# Minibinder replacements against a bacterial DUF1844 domain

The site on this bacterial DUF1844 domain-containing protein poses a problem of mixed chemistry. A helix rich in small and aliphatic side chains runs into a proline-containing loop, with acidic and basic residues around the edges. A binder has to cover the nonpolar surface while accommodating charges of both signs.

Target sequence: MNRPLDLRDLVALLVTQALVALGELPDPRSNQQQMDLDAARLAIDLLDVLEQRTRAARSDEEERILLGSLAELRLAYVRVRDAASSAPQPSEGMRG

Starting minibinder, 86 residues: MSFIALIIRIYFLQYPDPSKEAVKNVREAMKKILKRLVKKGRITEEQADVDLAEMDYEIGKKLNDPELERIAKEKFERLEELAKKL

Folding the sequences together gives this model.
Amino acid sequence: MNRPLDLRDLVALLVTQALVALGELPDPRSNQQQMDLDAARLAIDLLDVLEQRTRAARSDEEERILLGSLAELRLAYVRVRDAASSAPQPSEGMRG
Amino acid sequence: MSFIALIIRIYFLQYPDPSKEAVKNVREAMKKILKRLVKKGRITEEQADVDLAEMDYEIGKKLNDPELERIAKEKFERLEELAKKL
Repeated sequence: MNRPLDLRDLVALLVTQALVALGELPDPRSNQQQMDLDAARLAIDLLDVLEQRTRAARSDEEERILLGSLAELRLAYVRVRDAASSAPQPSEGMRG
Repeated sequence: MSFIALIIRIYFLQYPDPSKEAVKNVREAMKKILKRLVKKGRITEEQADVDLAEMDYEIGKKLNDPELERIAKEKFERLEELAKKL
């Protein structure tokens, strides 16, 4: 694995931080899943900046990873935000 | 190396001495993400299987588990070879 760092590493760093902040991965410091929507939004916004600043200088693989990661993280952000602002959907206290 | 394996490597840079339970929790979380990506059509089941095997290779390296490394490497190499033929 002796390879120079590239755009994929930077994207992976931000994606990892977003996943932890969304509660999709355990927080490495506490070993607990914790949700921090502000931190998740920051990581996603930074990925957006990175996407816009690299449009002229990325490989097809880098572009696919970056755009795909943004799409998935934005969807996950909305899902987590909606679940946090409304009662847990699986239990739906009014029915079960 | 797949992007999913790269995420796992980056995650473990922040986790210098993970317990086996913590590794299991991260692995299960990543499997859930991969399953969701397959359901959305973002990746195929074959691609998710390759990603999972590459993740296990990184986990084997992190845990100093050469048997896991070997099994995972053989699996993703076989799966990648099969995908080229199909």

Every structure and every effect on binding described here was predicted computationally, not measured.

In the starting design, the binder's first helix lay along the target helix from Arg8 to Val20. Its second helix covered target Leu19, Leu25 and Pro26, while binder Arg36 paired with target Glu24, and binder Lys40 and Arg42 with target Glu72. A script chose the replacements, all in the binder. Each design was built on and compared with the current lead, initially this starting sequence.

## Met1Ile, Phe3Tyr and Ala22Asp

Predicted binding was weaker with Met1Ile, Phe3Tyr and Ala22Asp. Binder Phe3, in the first helix, had rested against target Val11, Ala12, Val15 and Ile65. Tyrosine gained a hydrogen bond to target Ser69 but lost Val15, possibly a poor trade in a nonpolar patch. Binder positions 1 and 22 only grazed the target before and after.

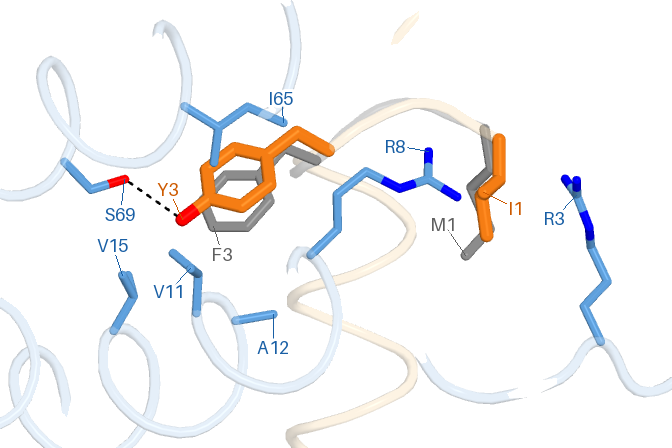
Phe3Tyr and Met1Ile near target Arg8, Val15, Ile65 and Ser69, with old side chains in gray, new ones in orange and target residues in blue. Here and below, any dashes link polar atoms that lie close in one sampled model; some don't hold up in repeat predictions, and the text doesn't count them.

## Leu6Phe, Ala29Gly and Lys61Ile

The design carrying Leu6Phe, Ala29Gly and Lys61Ile came out behind in the prediction. At binder position 6, phenylalanine kept leucine's contacts with target Arg8 and Asp9 but lost Ala12. In the second helix, glycine removed the methyl group that had leaned on target Leu25, and it may also have loosened that helix. Binder position 61 had been marginal to the interface.

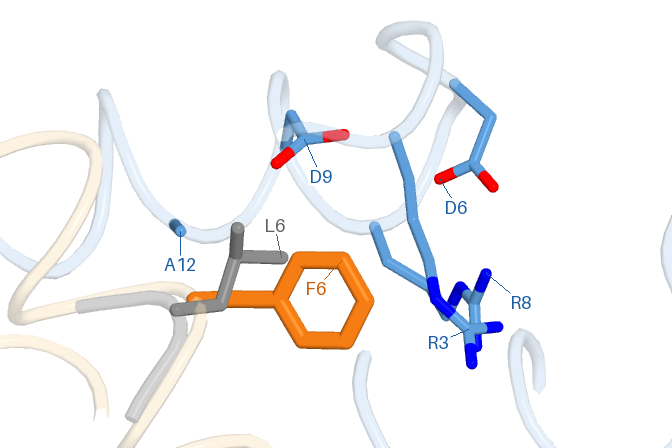
Leu6Phe beside target Arg8, Asp9 and Ala12.

## Met1Lys, Arg36Trp and Lys40Glu

Together, Met1Lys, Arg36Trp and Lys40Glu were expected to hurt. Binder Trp36 lay against target Arg79 but gave up the salt bridge to target Glu24, and binder Glu40 could not pair with target Glu72. Binder Lys1 also brought positive charge near target Arg3. A new salt bridge between binder Arg9 and target Asp9 apparently did not compensate.

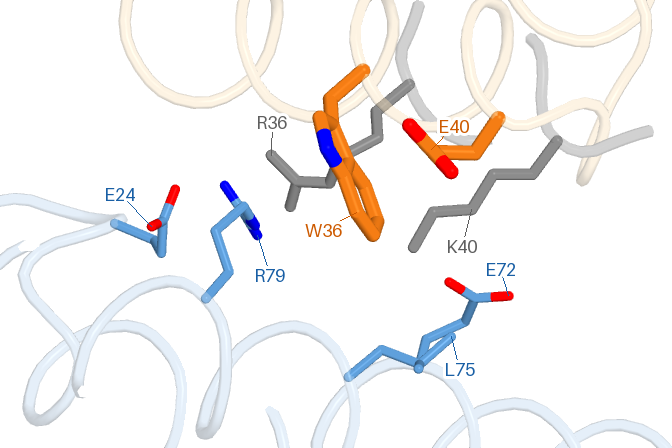
Arg36Trp and Lys40Glu with target Glu24, Glu72 and Arg79.

## Phe3Ile, Tyr11Phe and Lys40Pro

Phe3Ile, Tyr11Phe and Lys40Pro were predicted to be neutral as a set, and the current lead stayed. Binder Ile3 held target Ala12, Val15 and Ile65 but lost Val11. Binder Tyr11 had touched target Thr16, Val20, Leu25 and Pro28 and hydrogen-bonded to the Pro26 backbone; phenylalanine retained only Pro28. Binder Pro40 lost the link to target Glu72. Binder Met1 gained a backbone hydrogen bond to target Glu61, but the contacts do not readily explain why so much loss was tolerated.

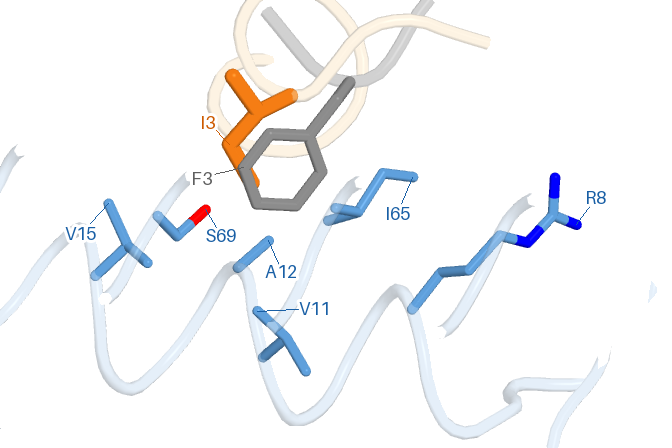
Phe3Ile among target Val11, Ala12, Val15 and Ile65.

## Ala29Lys, Leu37His and Arg42Asn

With Ala29Lys, Leu37His and Arg42Asn, predicted binding was much weaker. Binder Lys29 formed a salt bridge with target Glu24, but binder Arg36 lost its own, and binder Met30 left target Leu25. The long lysine may have crowded a spot suited to alanine. Meanwhile, binder His37 barely reached target Glu72, against which leucine had rested, and binder Asn42 lacked arginine's salt bridge to it.

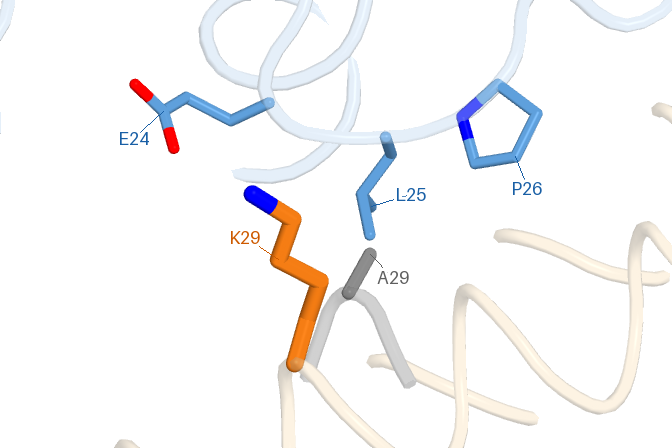
Ala29Lys next to target Glu24, Leu25 and Pro26.

## Arg9Tyr, Gln14Val and Arg36Trp

Arg9Tyr, Gln14Val and Arg36Trp underperformed by a wide margin in silico. Binder Tyr9 removed a positive charge near target Arg3 but lost arginine's contact with target Met1, and binder Val14 only skimmed the target helix. Binder Trp36 again forfeited target Glu24, this time without settling on Arg79. That missing ion pair was a plausible contributor, although it was not tested alone.

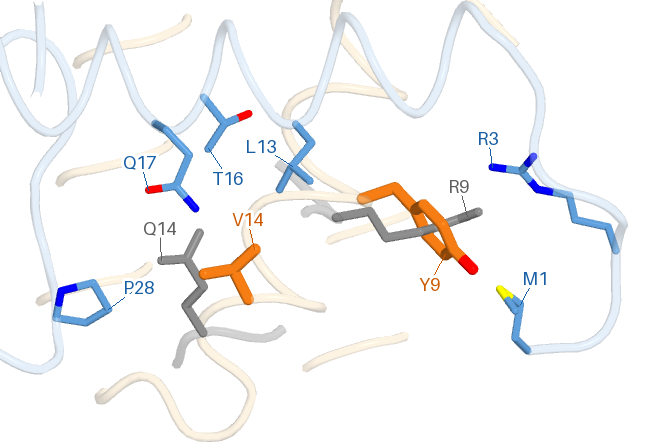
Gln14Val and Arg9Tyr with target Met1, Arg3, Leu13, Thr16 and Gln17.

## Ile7Gln, Asn25Phe and Ala29Asn

The combination of Ile7Gln, Asn25Phe and Ala29Asn was predicted to be deleterious. Binder Ile7 had covered target Ala12 and Val15, whereas glutamine exchanged Val15 for Thr16. Binder Asn29 left target Leu25 and hydrogen-bonded to the Glu24 backbone. Binder Phe25 added contacts with target Pro26 and Gln33, but these gains seemingly did not repay the lost coverage of Val15 and Leu25.

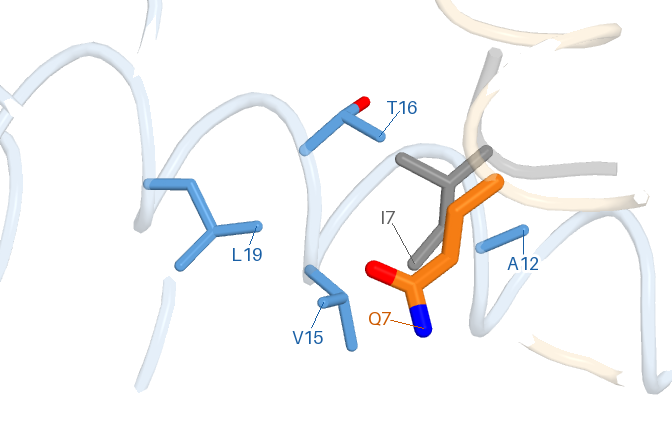
Ile7Gln facing target Ala12, Val15 and Thr16.

## Phe3Leu, Tyr11His and Leu37Val

Phe3Leu, Tyr11His and Leu37Val came out far behind in the prediction. Binder Leu3 lost target Val11 and Val15. Binder His11 preserved the hydrogen bond to the target Pro26 backbone but no longer reached Val20, and binder Val37 fell almost clear of target Glu72. Each side chain was smaller than its predecessor, which suggested a cumulative loss of packing.

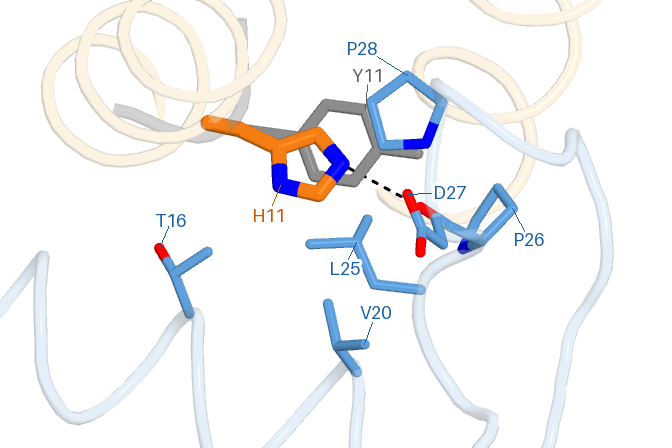
Tyr11His with target Thr16, Val20, Leu25, Pro26 and Pro28.

## Leu6Lys, Arg9Lys and Tyr15Phe

Predicted binding was essentially unchanged by Leu6Lys, Arg9Lys and Tyr15Phe, so none was kept. Binder Lys6 gained a salt bridge to target Asp9, but lost Ala12 and approached the positive Arg3, effects that may have cancelled. Binder Lys9 made no lasting contact. In the loop after the binder's first helix, Phe15 sat on target Pro28 as tyrosine had.

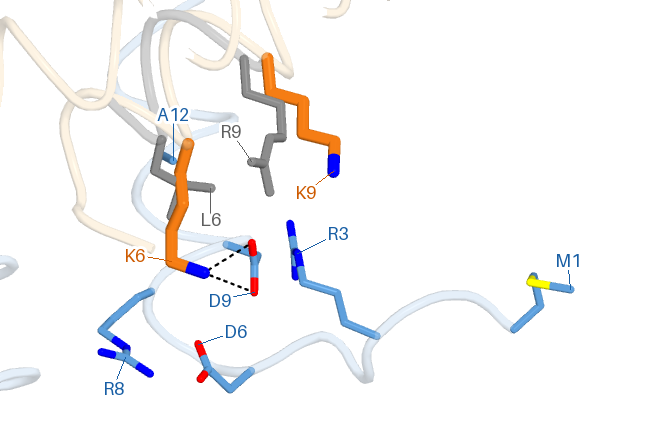
Leu6Lys and Arg9Lys near target Met1, Arg3, Arg8 and Asp9.

## Ile7Val, Arg9Phe and Arg42Ser

Ile7Val, Arg9Phe and Arg42Ser underperformed in silico. The shorter binder Val7 kept target Ala12 and gained a backbone hydrogen bond to Thr16 but, like glutamine, missed Val15. Binder Phe9 found no steady partner, and binder Ser42 reduced the salt bridge with target Glu72 to a hydrogen bond. Shorter reach at positions 7 and 42 offered one possible explanation.

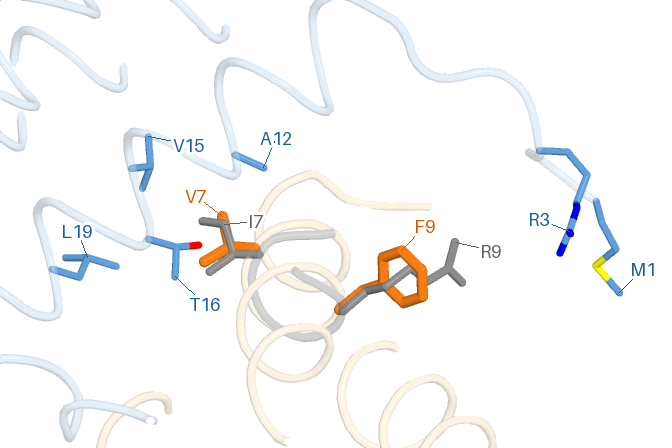
Ile7Val and Arg9Phe with target Met1, Arg3, Ala12, Val15 and Thr16.

## Leu6Glu, Tyr15Phe and Arg36Lys

Introducing Leu6Glu, Tyr15Phe and Arg36Lys was expected to hurt. Binder Lys36 maintained the salt bridge to target Glu24, and binder Phe15 stayed on target Pro28. Binder Glu6, however, lost target Ala12 and placed a carboxylate near target Asp6 and Asp9. Repulsion there seemed the likeliest cause, even though binder Arg9 now paired with Asp9.

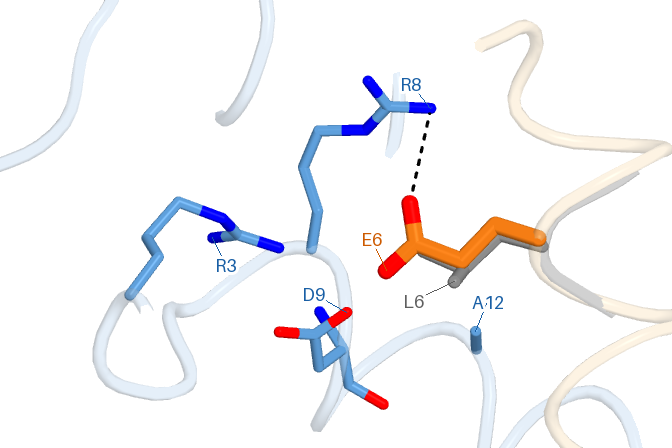
Leu6Glu beside target Arg3, Arg8, Asp9 and Ala12.

## Phe3Tyr, Tyr11Arg and Glu58Ala

Phe3Tyr, Tyr11Arg and Glu58Ala gave weaker predicted binding. Binder Tyr3 held only target Val15. Binder Arg11 kept the target Pro26 hydrogen bond and the Pro28 contact but left Thr16, Val20 and Leu25. Binder Leu6 and Ile7 also came off target Ala12, suggesting a less snug first helix, although similar losses had accompanied the neutral Phe3Ile design. Binder position 58 lay outside the interface.

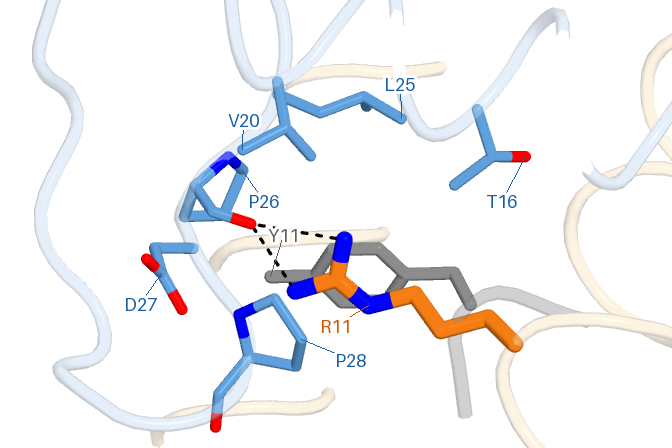
Tyr11Arg near target Thr16, Val20, Leu25, Pro26 and Pro28.

## Arg9Ile, Arg36Asp and Lys61Ala

Arg9Ile, Arg36Asp and Lys61Ala were predicted to be strongly deleterious. Binder Ile9 still touched target Met1, and binder Ala61 gave up only a glancing contact. The clearest change was at binder position 36, where a short acid replaced the partner of target Glu24 and made no stable contact. Removing positive charge near target Arg3 and Arg79 apparently could not offset this.

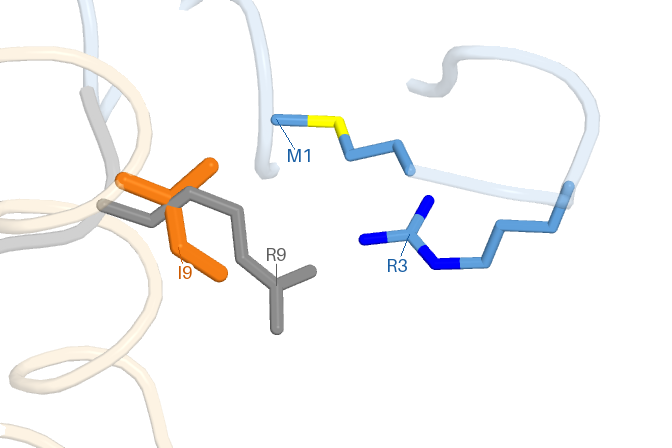
Arg9Ile with target Met1 and Arg3.

## Ile7Lys, Ile10Lys and Tyr15Phe

Ile7Lys, Ile10Lys and Tyr15Phe came out ahead in the prediction, and this design became the current lead. Lysine offers a hydrocarbon stem as well as a charged tip. Binder Lys7 preserved packing on target Ala12 and Val15 and added a backbone hydrogen bond to Thr16. Binder Lys10 kept target Ala12 and Leu13 while forming a salt bridge with Asp9.

Binder Phe15 spread from target Pro28 to Val20, Asp27 and Arg29, as binder Tyr11 released Pro28. Phe15 had not done this in earlier designs, so its wider reach probably depended on the accompanying replacements.

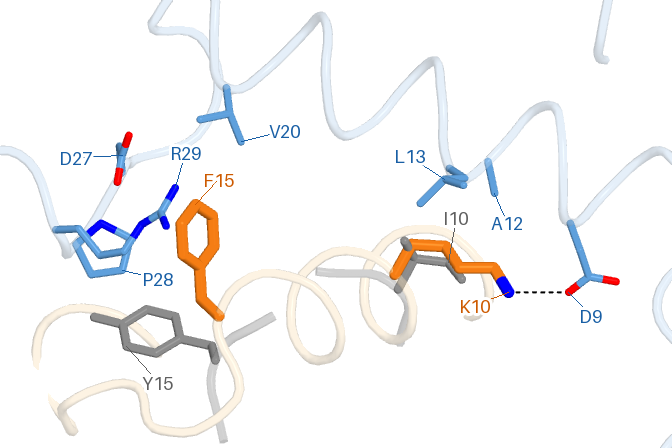
Ile10Lys and Tyr15Phe with target Asp9, Ala12, Leu13, Val20, Pro28 and Arg29.

## Leu6Trp, Lys7Phe and Tyr11Phe

Against the new lead, Leu6Trp, Lys7Phe and Tyr11Phe made predicted binding far weaker. The binder could no longer be placed reliably, so there were no new contacts to interpret. Bulky rings at binder positions 6 and 7 may have overfilled the space along target Arg8, Ala12 and Val15. Phenylalanine at 11 also lacked the hydroxyl for the target Pro26 backbone, though that replacement had been tolerated once before.

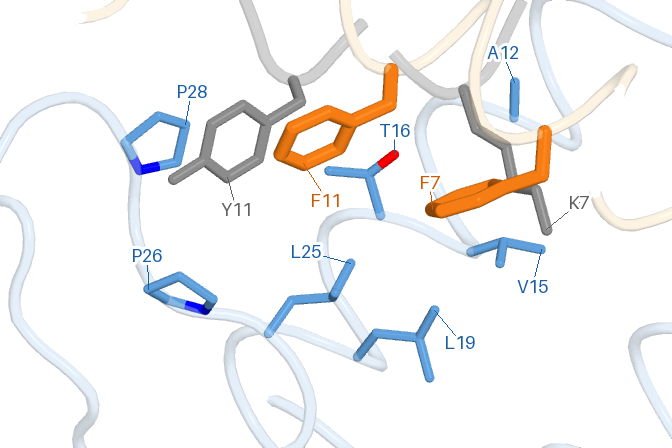
Tyr11Phe and Lys7Phe with target Ala12, Val15, Thr16, Leu25 and Pro26.

## Pro18Leu, Ala22Gln and Lys40Ser

Pro18Leu, Ala22Gln and Lys40Ser outperformed the current lead in silico, and all were carried forward. In the binder loop, Leu18 reached target Pro28, where proline had made no steady contact. Binder Gln22 only brushed that residue, while binder Ile33 regained target Leu19 and binder Phe15 let go of target Asp27. Binder Ser40 surrendered the salt bridge to target Glu72. Added nonpolar contact plausibly outweighed an ion pair that had also seemed dispensable with Lys40Pro.

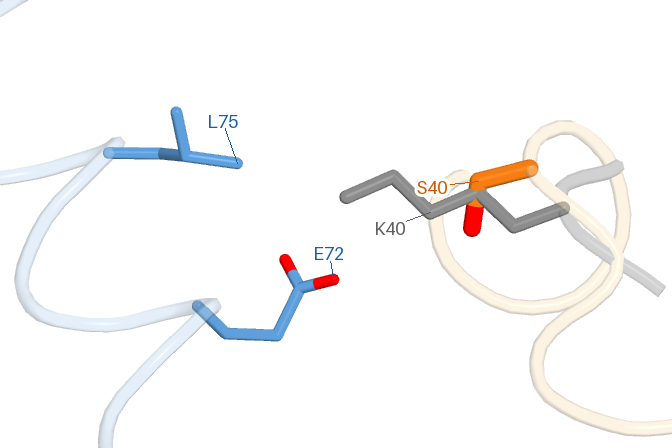
Lys40Ser near target Glu72 and Leu75.

## Lys10Ile, Lys24Leu and Asn25Lys

Lys10Ile, Lys24Leu and Asn25Lys were expected to hurt, and the current lead was retained. Binder Ile10 still covered target Ala12 and Leu13 but lost the Asp9 salt bridge, and binder Lys7 lost its backbone hydrogen bond to target Thr16. Binder positions 24 and 25 made little or no contact either way. This pointed toward lysine at 10 as a contributor to the earlier gain, without isolating it.

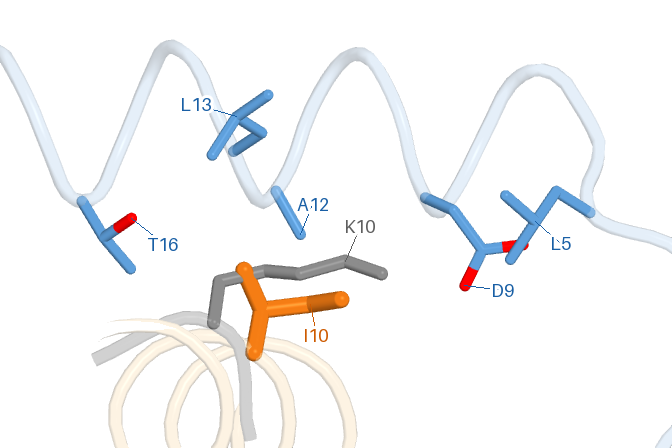
Lys10Ile beside target Asp9, Ala12 and Leu13.

## The resulting design

The best design carried Ile7Lys, Ile10Lys, Tyr15Phe, Pro18Leu, Ala22Gln and Lys40Ser. Its predicted binding was much stronger than that of the starting design, and its interface was modelled with confidence.

Final sequence: MSFIALKIRKYFLQFPDLSKEQVKNVREAMKKILKRLVKSGRITEEQADVDLAEMDYEIGKKLNDPELERIAKEKFERLEELAKKL

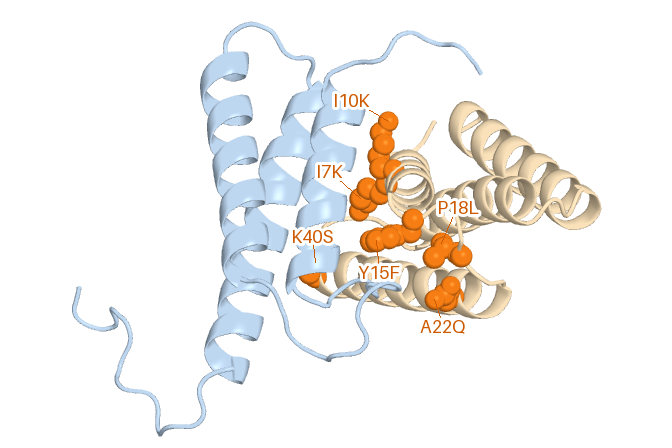
The whole final complex, with the target in pale blue, the binder in pale orange and the side chains that differ from the start as orange spheres.

## What the predictions favored for this target

Because replacements always came in groups, these preferences are inferences. Along the target helix, the predictions favored phenylalanine at binder position 3, covering target Val11, Ala12, Val15 and Ile65, although isoleucine was tolerated. Binder position 7 seemed to need a nonaromatic chain that reached target Val15, and position 10 a lysine that packed on target Leu13 while pairing with Asp9.

At the target loop, they favored binder Tyr11 for packing and for its bond to the Pro26 backbone, with nonpolar binder Phe15 and Leu18 around Pro28. On the binder's second helix, the best design kept Val26 on target Pro26, a small Ala29 and Met30 on Leu25, Ile33 on Leu19, Arg36 paired with Glu24, and Leu37 against Glu72. Binder position 40 did not need a charge.

The predictions disfavored designs with an acid at binder position 6, aromatic rings at 6 or 7, tyrosine or leucine at 3, histidine or arginine at 11, or any tested replacement at 29, 36, 37 or 42. New polar contacts generally looked most promising when the existing nonpolar packing survived.